Designing a minibinder against a Trinickia lectin domain

The binder covers a surface of loops and short stretches of strand, with both nonpolar and charged side chains, on a ricin B lectin domain-containing protein from Trinickia. All structures and binding effects described here come from computation, and none from measurement.

Target sequence: MDFETIYLMTENGRFVCTDQFGDLTIKNDRADASCRQRAGWGAGESTVVLYNPAADRFWAVAPDPATPHVDGLVTAQKNEWTTFNYEFADADRTSMTLRTVNGDYVSRIDIGRPQAYLAASATNAGEASRFRVIRFADDAA

Starting binder, 63 residues: MTEKERKADAILQIALKNPKKYPLGSFRFALMVVKEAAKLGITPNDVYDYVERKLGIELFPEN

The two are predicted to dock like this:
């Protein structure tokens, strides 16, 4: 499994980052250290494990009893991780979706403010968040 | 206190009774607010504005 430092950017130009609570948020319009993800791409199975070094936590499914229809929340958590299935919408690999083993897509949860959160809540690809994968090495120059 | 403010305060009290589950400004707090505000016929922002005003805090700082 090869690990790669990336940023994940949504269509509205905001980055997936962690906050002081360890939640995965979409609020920053410029990438900072909290937005750096380490992607462990699986060989031959279209899988990925995601780790956030600033939080020292992996992305994981975290069920919330208060929202049982949302089968788990995608958060950065230490010593726990979810292996996601990834899928690119195009041959140039610039628009990625993520799905849990249960088939739920990572999607945006709006809260009534410009900030949003991610959860494993969408049952079809049409509702899934689309991520642009930006390689850190290309950005670090 | 307006009826909107009374409803927002009731939602704030849910978080204050269980602060480890609902840290103010966290995802779990925000999800609870979205859900409870809908039940009471107010918006999540009605609750956030009330809480920020009442407690003198910023719930979701941009940076």
């Amino acid at each position: 499994m090869d690990f790669e430092t990336i940023y994940l950017m949504t269509e509205n130009g905001r980055f997936v980052c962690t906050d002081q609570f360890g939640d995965l948020t979409i609020k920053n319009d410029r990438a900072d250290a909290s937005c750096r993800q380490r992607a462990g791409w699986g060989a031959g199975e279209s899988t990925v494990v995601l780790y956030n070094p600033a939080a020292d936590r992996f992305w994981a499914v975290a069920p919330d009893p208060a929202t049982p229809h949302v089968d788990g929340l995608v958060t950065a958590q230490k010593n726990e991780w979810t292996t996601f299935n990834y899928e690119f919408a195009d041959a140039d690999r610039t628009s990625m979706t993520l799905r849990t083993v249960n088939g739920d897509y990572v999607s945006r949860i709006d809260i009534g403010r410009p900030q949003a959160y991610l959860a494993a809540s969408a049952t079809n690809a049409g509702e899934a968040s689309r991520f642009r994968v930006i390689r850190f090495a290309d950005d670090a120059a | 206190m307006t009826e909107k403010e009374r409803k927002a305060d009731a939602i704030l009290q849910i978080a204050l009774k269980n602060p480890k589950k609902y840290p103010l400004g966290s995802f779990r707090f925000a999800l609870m607010v979205v859900k409870e505000a809908a039940k009471l016929g107010i918006t999540p922002n009605d609750v956030y504005d009330y809480v920020e005003r009442k407690l003198g805090i910023e719930l979701f700082p941009e940076n």

At the start, the binder's second helix lies against target L73, I109, I111 and Y117. Its third helix presents N45, Y48, D49 and E52 to target R113, and its F60 rests on the same target loop. Each round alters the running best, initially this design, and is compared with it.

What follows from F to M at position 27, in the second helix? Predicted affinity increases, and the substitution is kept. F27 lay against target D23, L73, I109 and Y117, with a backbone hydrogen bond to D23. M27 retains only Y117, but the binder shifts, bringing its L31 onto target I109 and Y117. A flexible side chain may let the helix settle better than a rigid ring does.

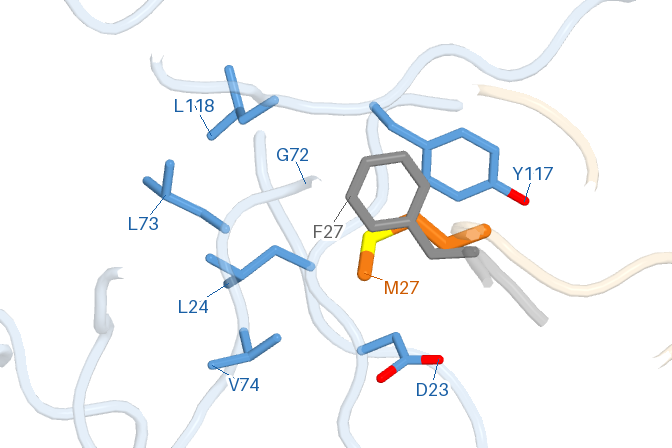
F to M at position 27 near target D23, L73 and Y117, with the old side chain gray, the new one orange and target residues blue. Here and below, any dashes link polar atoms that lie close in one sampled model; some don't hold up in repeat predictions, and the text doesn't count them.

What does V to I at position 34, farther along that helix, do? It increases predicted affinity and joins the running best. Both side chains touch target I111, and the extra carbon plausibly fits this nonpolar spot more snugly. The binder moves again: its M27 reaches target L73 and its K21 meets target A66, while its L31 leaves I109 and Y117.

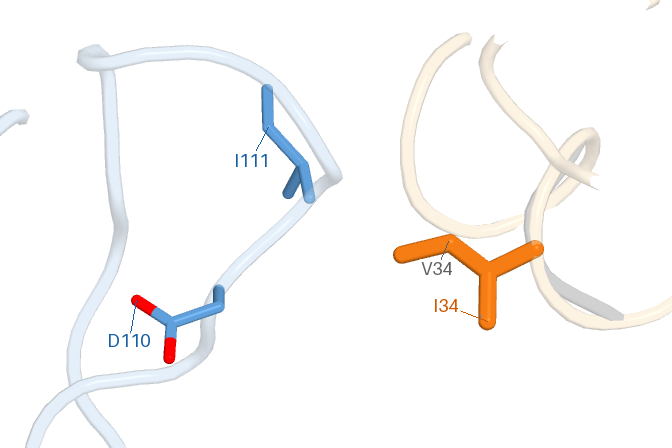
V to I at position 34 beside target D110 and I111, with the old binder overlaid on the new pose.

How do S to L at position 26 and F to T at position 60, both in loops, fare? Predicted affinity decreases sharply, and the pair is dropped. Position 26 still touches target F21. T60 keeps target R113 and Q115 but loses I111, as does binder A30. Poorer cover of I111 is a possible cause, though neither substitution is tested alone.

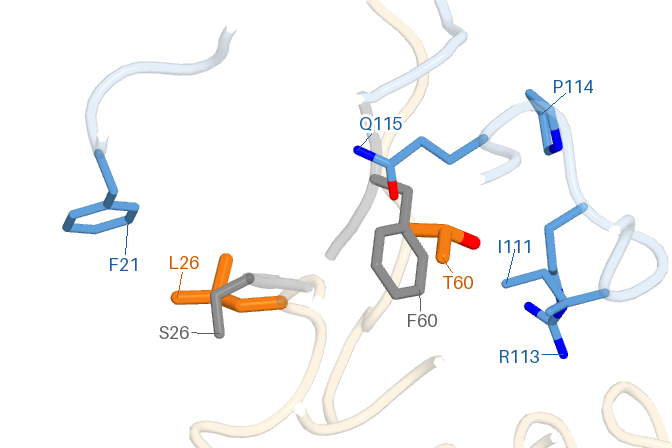
S to L at position 26 and F to T at position 60, with target F21, I111, R113 and Q115.

What happens with K to F at position 21, in a binder loop? Predicted affinity decreases, so lysine stays. It both touched target A66 and hydrogen-bonded to its backbone. Phenylalanine still touches but cannot donate that bond, which may explain the loss.

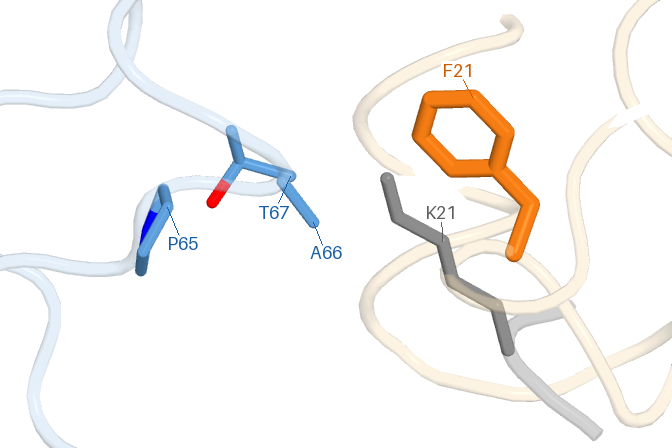
K to F at position 21 near target P65, A66 and T67.

What comes of Y to K at position 22 with A to E at position 30? The decrease in predicted affinity is large, and both are discarded. K22 leans on target A66, which Y22 only grazed. A30 touched target I111, while E30 adds a salt bridge to R113 and hydrogen bonds to Q115 and Y117. However, binder N45 loses its bonds to target G112 and R113. Burying a charge beside I111 may cost more than the new bonds repay, but the two effects cannot be separated.

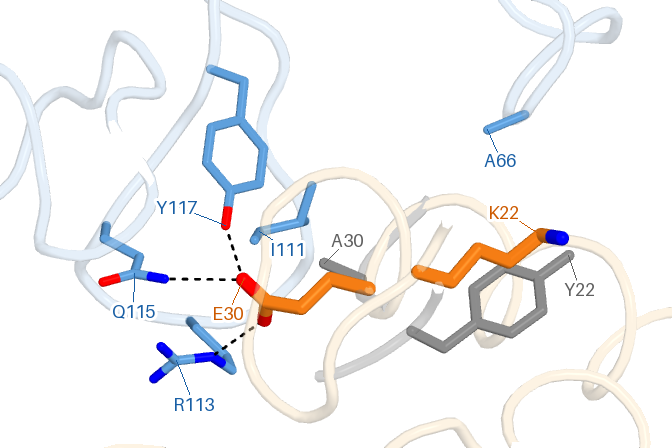
Y to K at position 22 and A to E at position 30, with target A66, I111, R113, Q115 and Y117.

What is the effect of M to S at position 27? Predicted affinity decreases steeply, and methionine remains. M27 now spans target D23, L73 and Y117, whereas serine reaches only Y117. A short polar side chain probably leaves this largely nonpolar patch underfilled.

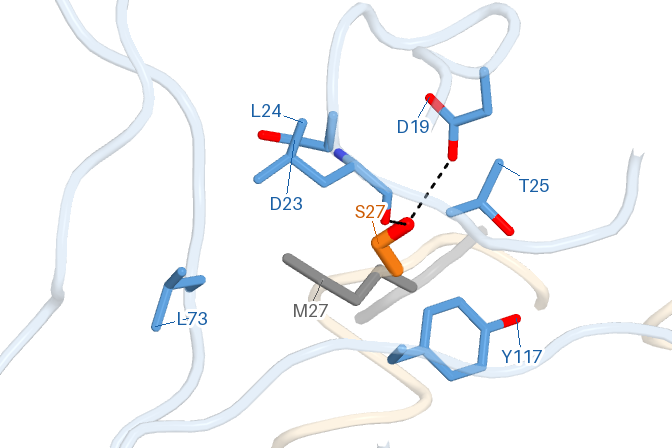
M to S at position 27 among target D23, L73 and Y117.

How does A to W at position 30 turn out? Predicted affinity decreases, and alanine is retained. Tryptophan extends beyond target I111 to T25, Q115 and A116, but binder N45, Y48 and E52 lose polar links to target G112, I111 and R113, respectively. Its bulk seems to disturb the third helix's hold on that loop.

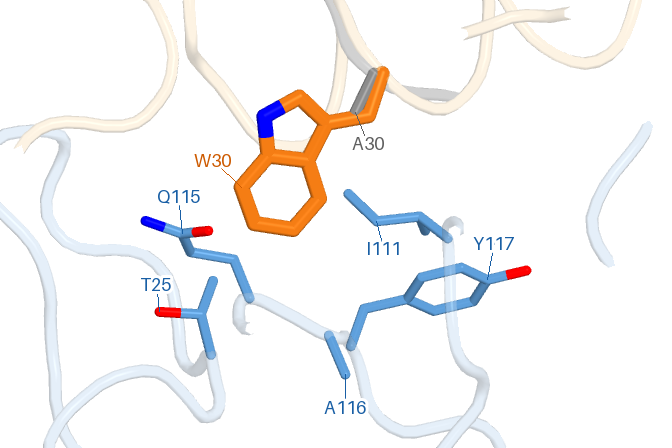
A to W at position 30 with target T25, I111, Q115 and A116.

What about M to L at position 27? This decreases predicted affinity and is set aside. Leucine keeps target D23 and Y117 and adds a backbone hydrogen bond to D23, but misses L73. Binder E62 also loses its salt bridge to target R14. Branched leucine may fit less readily than the longer, unbranched methionine.

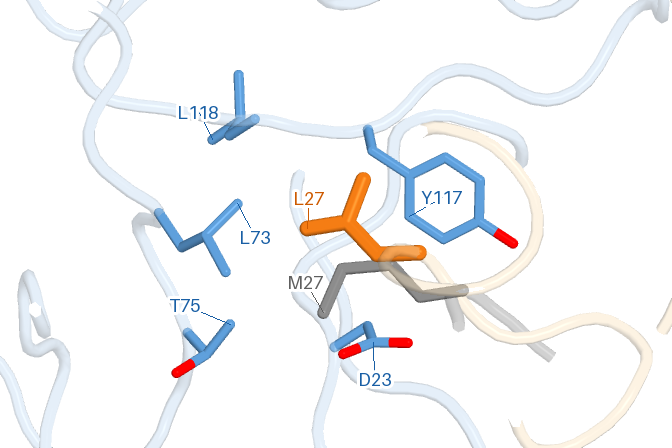
M to L at position 27 near target D23, L73 and Y117.

Where do F to M at position 60 and P to E at position 61 lead? They bring a large decrease in predicted affinity and are rejected. F60 had covered target I111, R113 and Q115, and P61 had brushed target K27. The variant cannot be placed reliably on the target, so contacts offer no explanation. Losing either the aromatic ring or proline's stiffness could matter.

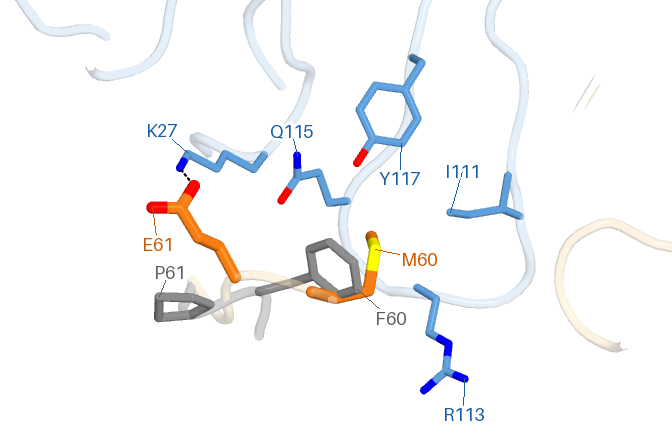
F to M at position 60 and P to E at position 61, with target K27, I111, R113 and Q115.

What results from G to I at position 25 with F to Q at position 60? Predicted affinity decreases greatly, and neither is kept. Loop residue 25 makes only glancing contact before and after. Q60 hydrogen-bonds to target Q115 and touches P114 but leaves I111 and R113. The binder shifts, taking its M27 off target L73 and its A30 off I111. Either substitution could be unseating these nonpolar contacts.

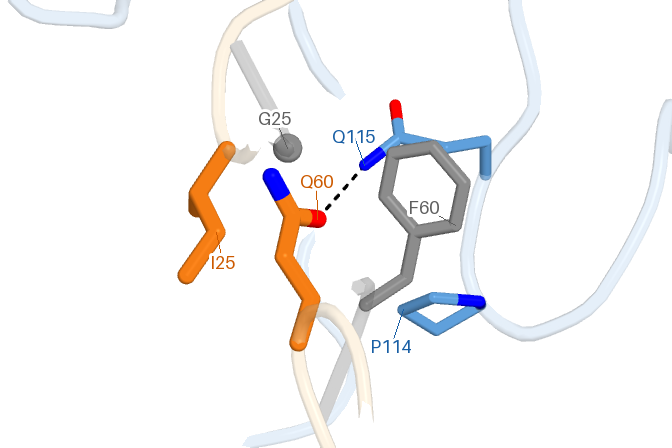
G to I at position 25 and F to Q at position 60 near target P114 and Q115, with the old binder overlaid on the new pose.

How does the design respond to R to L at position 28 with D to N at position 49? Predicted affinity is about the same, so the running best stands. L28, in the second helix, gives up arginine's contact with target A66 and T67. N49 replaces a salt bridge to target R113 with a hydrogen bond. Neither original interaction appears essential here.

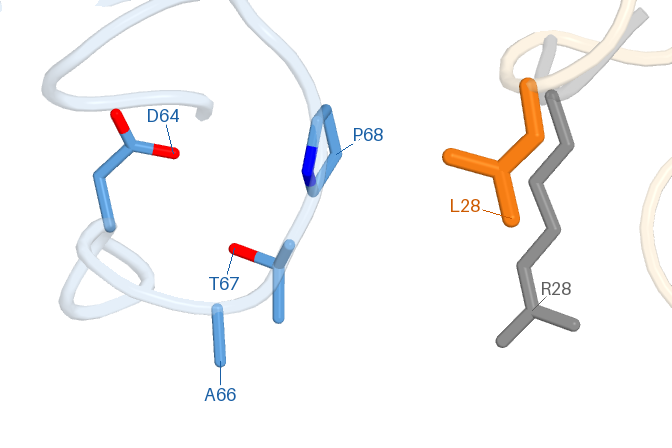
R to L at position 28 near target D64, A66 and T67.

What does M to L at position 27 do alongside R to G at position 28? Predicted affinity decreases sharply, and the pair is dropped. L27 holds only target Y117, and G28 leaves target A66 and T67. The loss exceeds that with leucine alone, which implicates glycine, perhaps because it loosens the helix as well as removing a side chain.

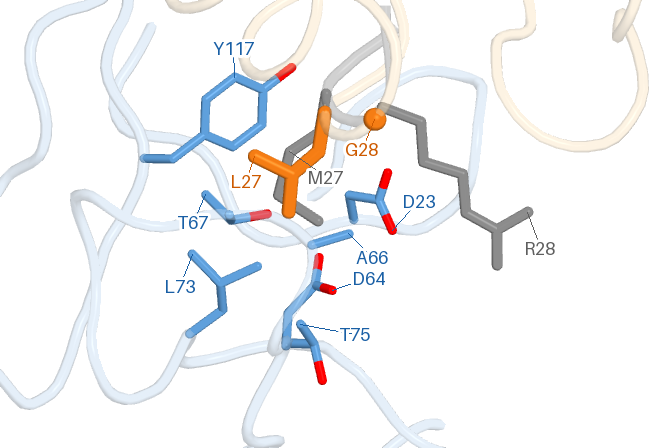
M to L at position 27 and R to G at position 28, with target D23, A66, T67, L73 and Y117.

What follows from K to R at position 35, in the second helix? Predicted affinity hardly changes, and lysine stays. Arginine rests on target A66 where lysine skimmed P68, but binder K21 loses A66 and binder M27 loses target L73. Gains and losses may cancel.

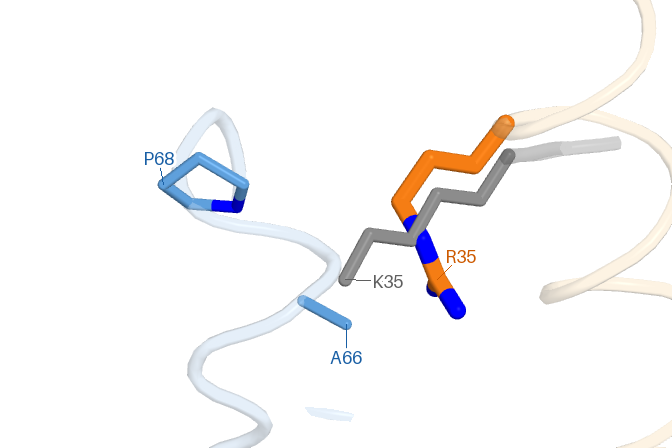
K to R at position 35 beside target A66 and P68.

How does R to Y at position 28 fare? Predicted affinity holds roughly steady, leaving the running best in place. Tyrosine trades target A66 and T67 for L73, and binder L31 gains target I109. This position seems to accept quite different large side chains.

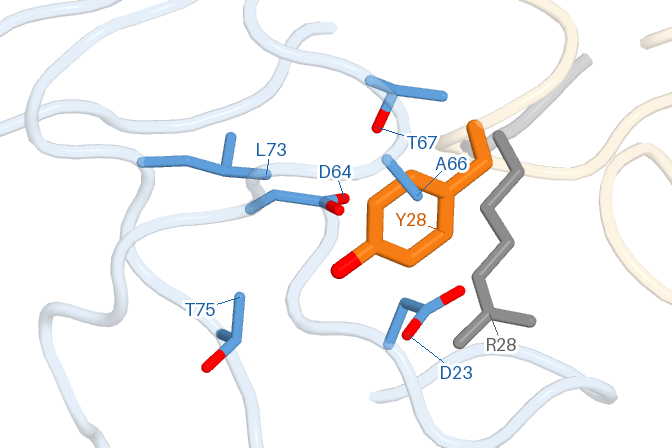
R to Y at position 28 with target A66, T67 and L73.

What comes of Y to L at position 48 with F to Y at position 60? There is little change in predicted affinity, and neither is adopted. L48 still lies against target R113 but loses tyrosine's hydrogen bond to the I111 backbone. Y60 preserves the contacts with target I111, R113 and Q115 and adds a backbone hydrogen bond to Q115. Set beside the earlier replacements, this suggests that an aromatic ring suits position 60, although each came with a second substitution.

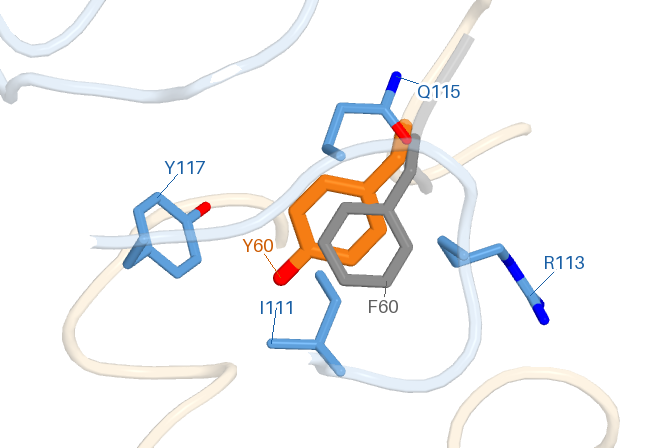
F to Y at position 60 with target I111, R113 and Q115.

What happens with T to S at position 2 and K to E at position 39? Predicted affinity increases, and both are carried forward. Neither position, in the opening loop and second helix respectively, has lasting contact with the target before or after. Elsewhere, binder Y22 touches target A66 and hydrogen-bonds to its backbone, and binder R28 forms a salt bridge with target D23. The effect seems indirect, and the contacts do not show which substitution causes it or how.

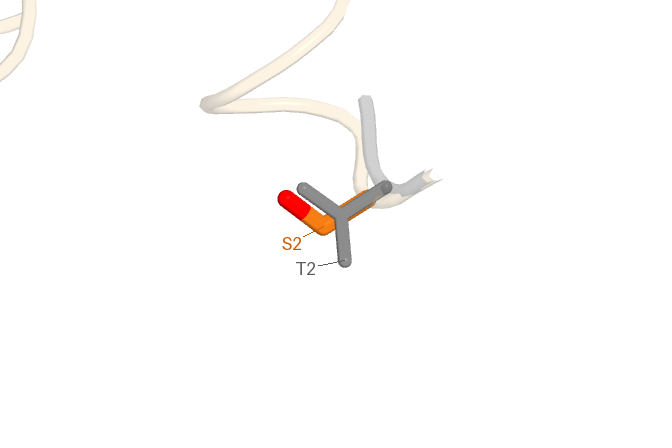
T to S at position 2, with no target residue close enough to draw.

What is the effect of M to L at position 27 with R to A at position 28? Predicted affinity decreases steeply, and both are discarded. Leucine keeps target D23, L73 and Y117 this time, so its earlier cost cannot simply be put down to missing L73. Alanine gives up R28's salt bridges to target D23 and D64 and its contact with A66 and T67, while binder K21 and Y22 also leave A66. Losing hold of that loop probably adds to the cost of leucine.

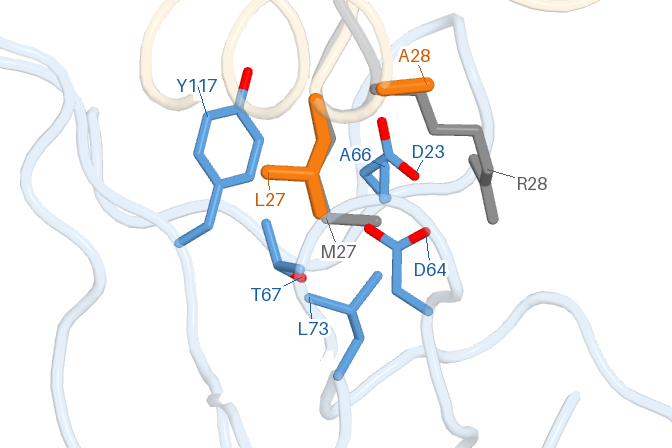
M to L at position 27 and R to A at position 28, with target D23, D64, A66, L73 and Y117.

The best design overall carries T to S at position 2, F to M at position 27, V to I at position 34 and K to E at position 39. Its predicted affinity is far higher than the starting binder's, and its interface is modelled with confidence.

Final binder: MSEKERKADAILQIALKNPKKYPLGSMRFALMVIKEAAELGITPNDVYDYVERKLGIELFPEN

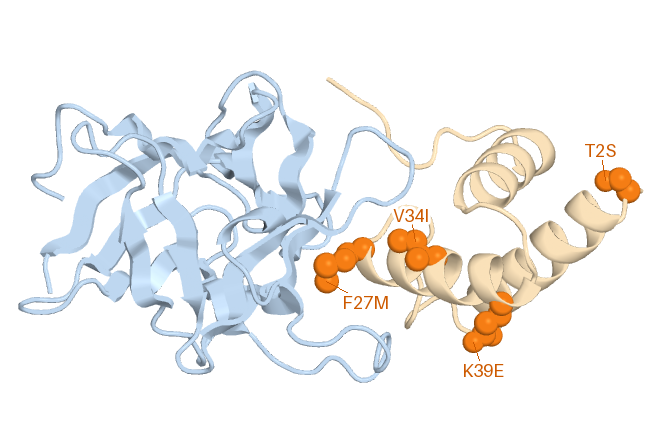
The final complex, with the target pale blue, the binder pale orange and side chains that differ from the start as orange spheres.

For this target, the predictions favor a closely fitted nonpolar face on the binder's second helix. That means flexible M27 against target L73 and Y117, small A30 and larger I34 against target I111, and L31 against target V70, L73 and I109. They also favor an aromatic ring at binder position 60, over target I111, R113 and Q115, though that evidence comes from paired substitutions.

Polar contacts surround this core. Binder N45, D49 and E52 engage target R113, binder E62 pairs with target R14, binder R28 bridges target D23 and D64, and binder K21 and Y22 meet target A66. Positions 28, 35, 48 and 49 show some latitude. The predictions argue against serine, leucine or phenylalanine at 27, phenylalanine at 21, bulk and possibly charge at 30, and a very small residue at 28, at least beside L27. Added contacts are not expected to help when they disturb those already in place.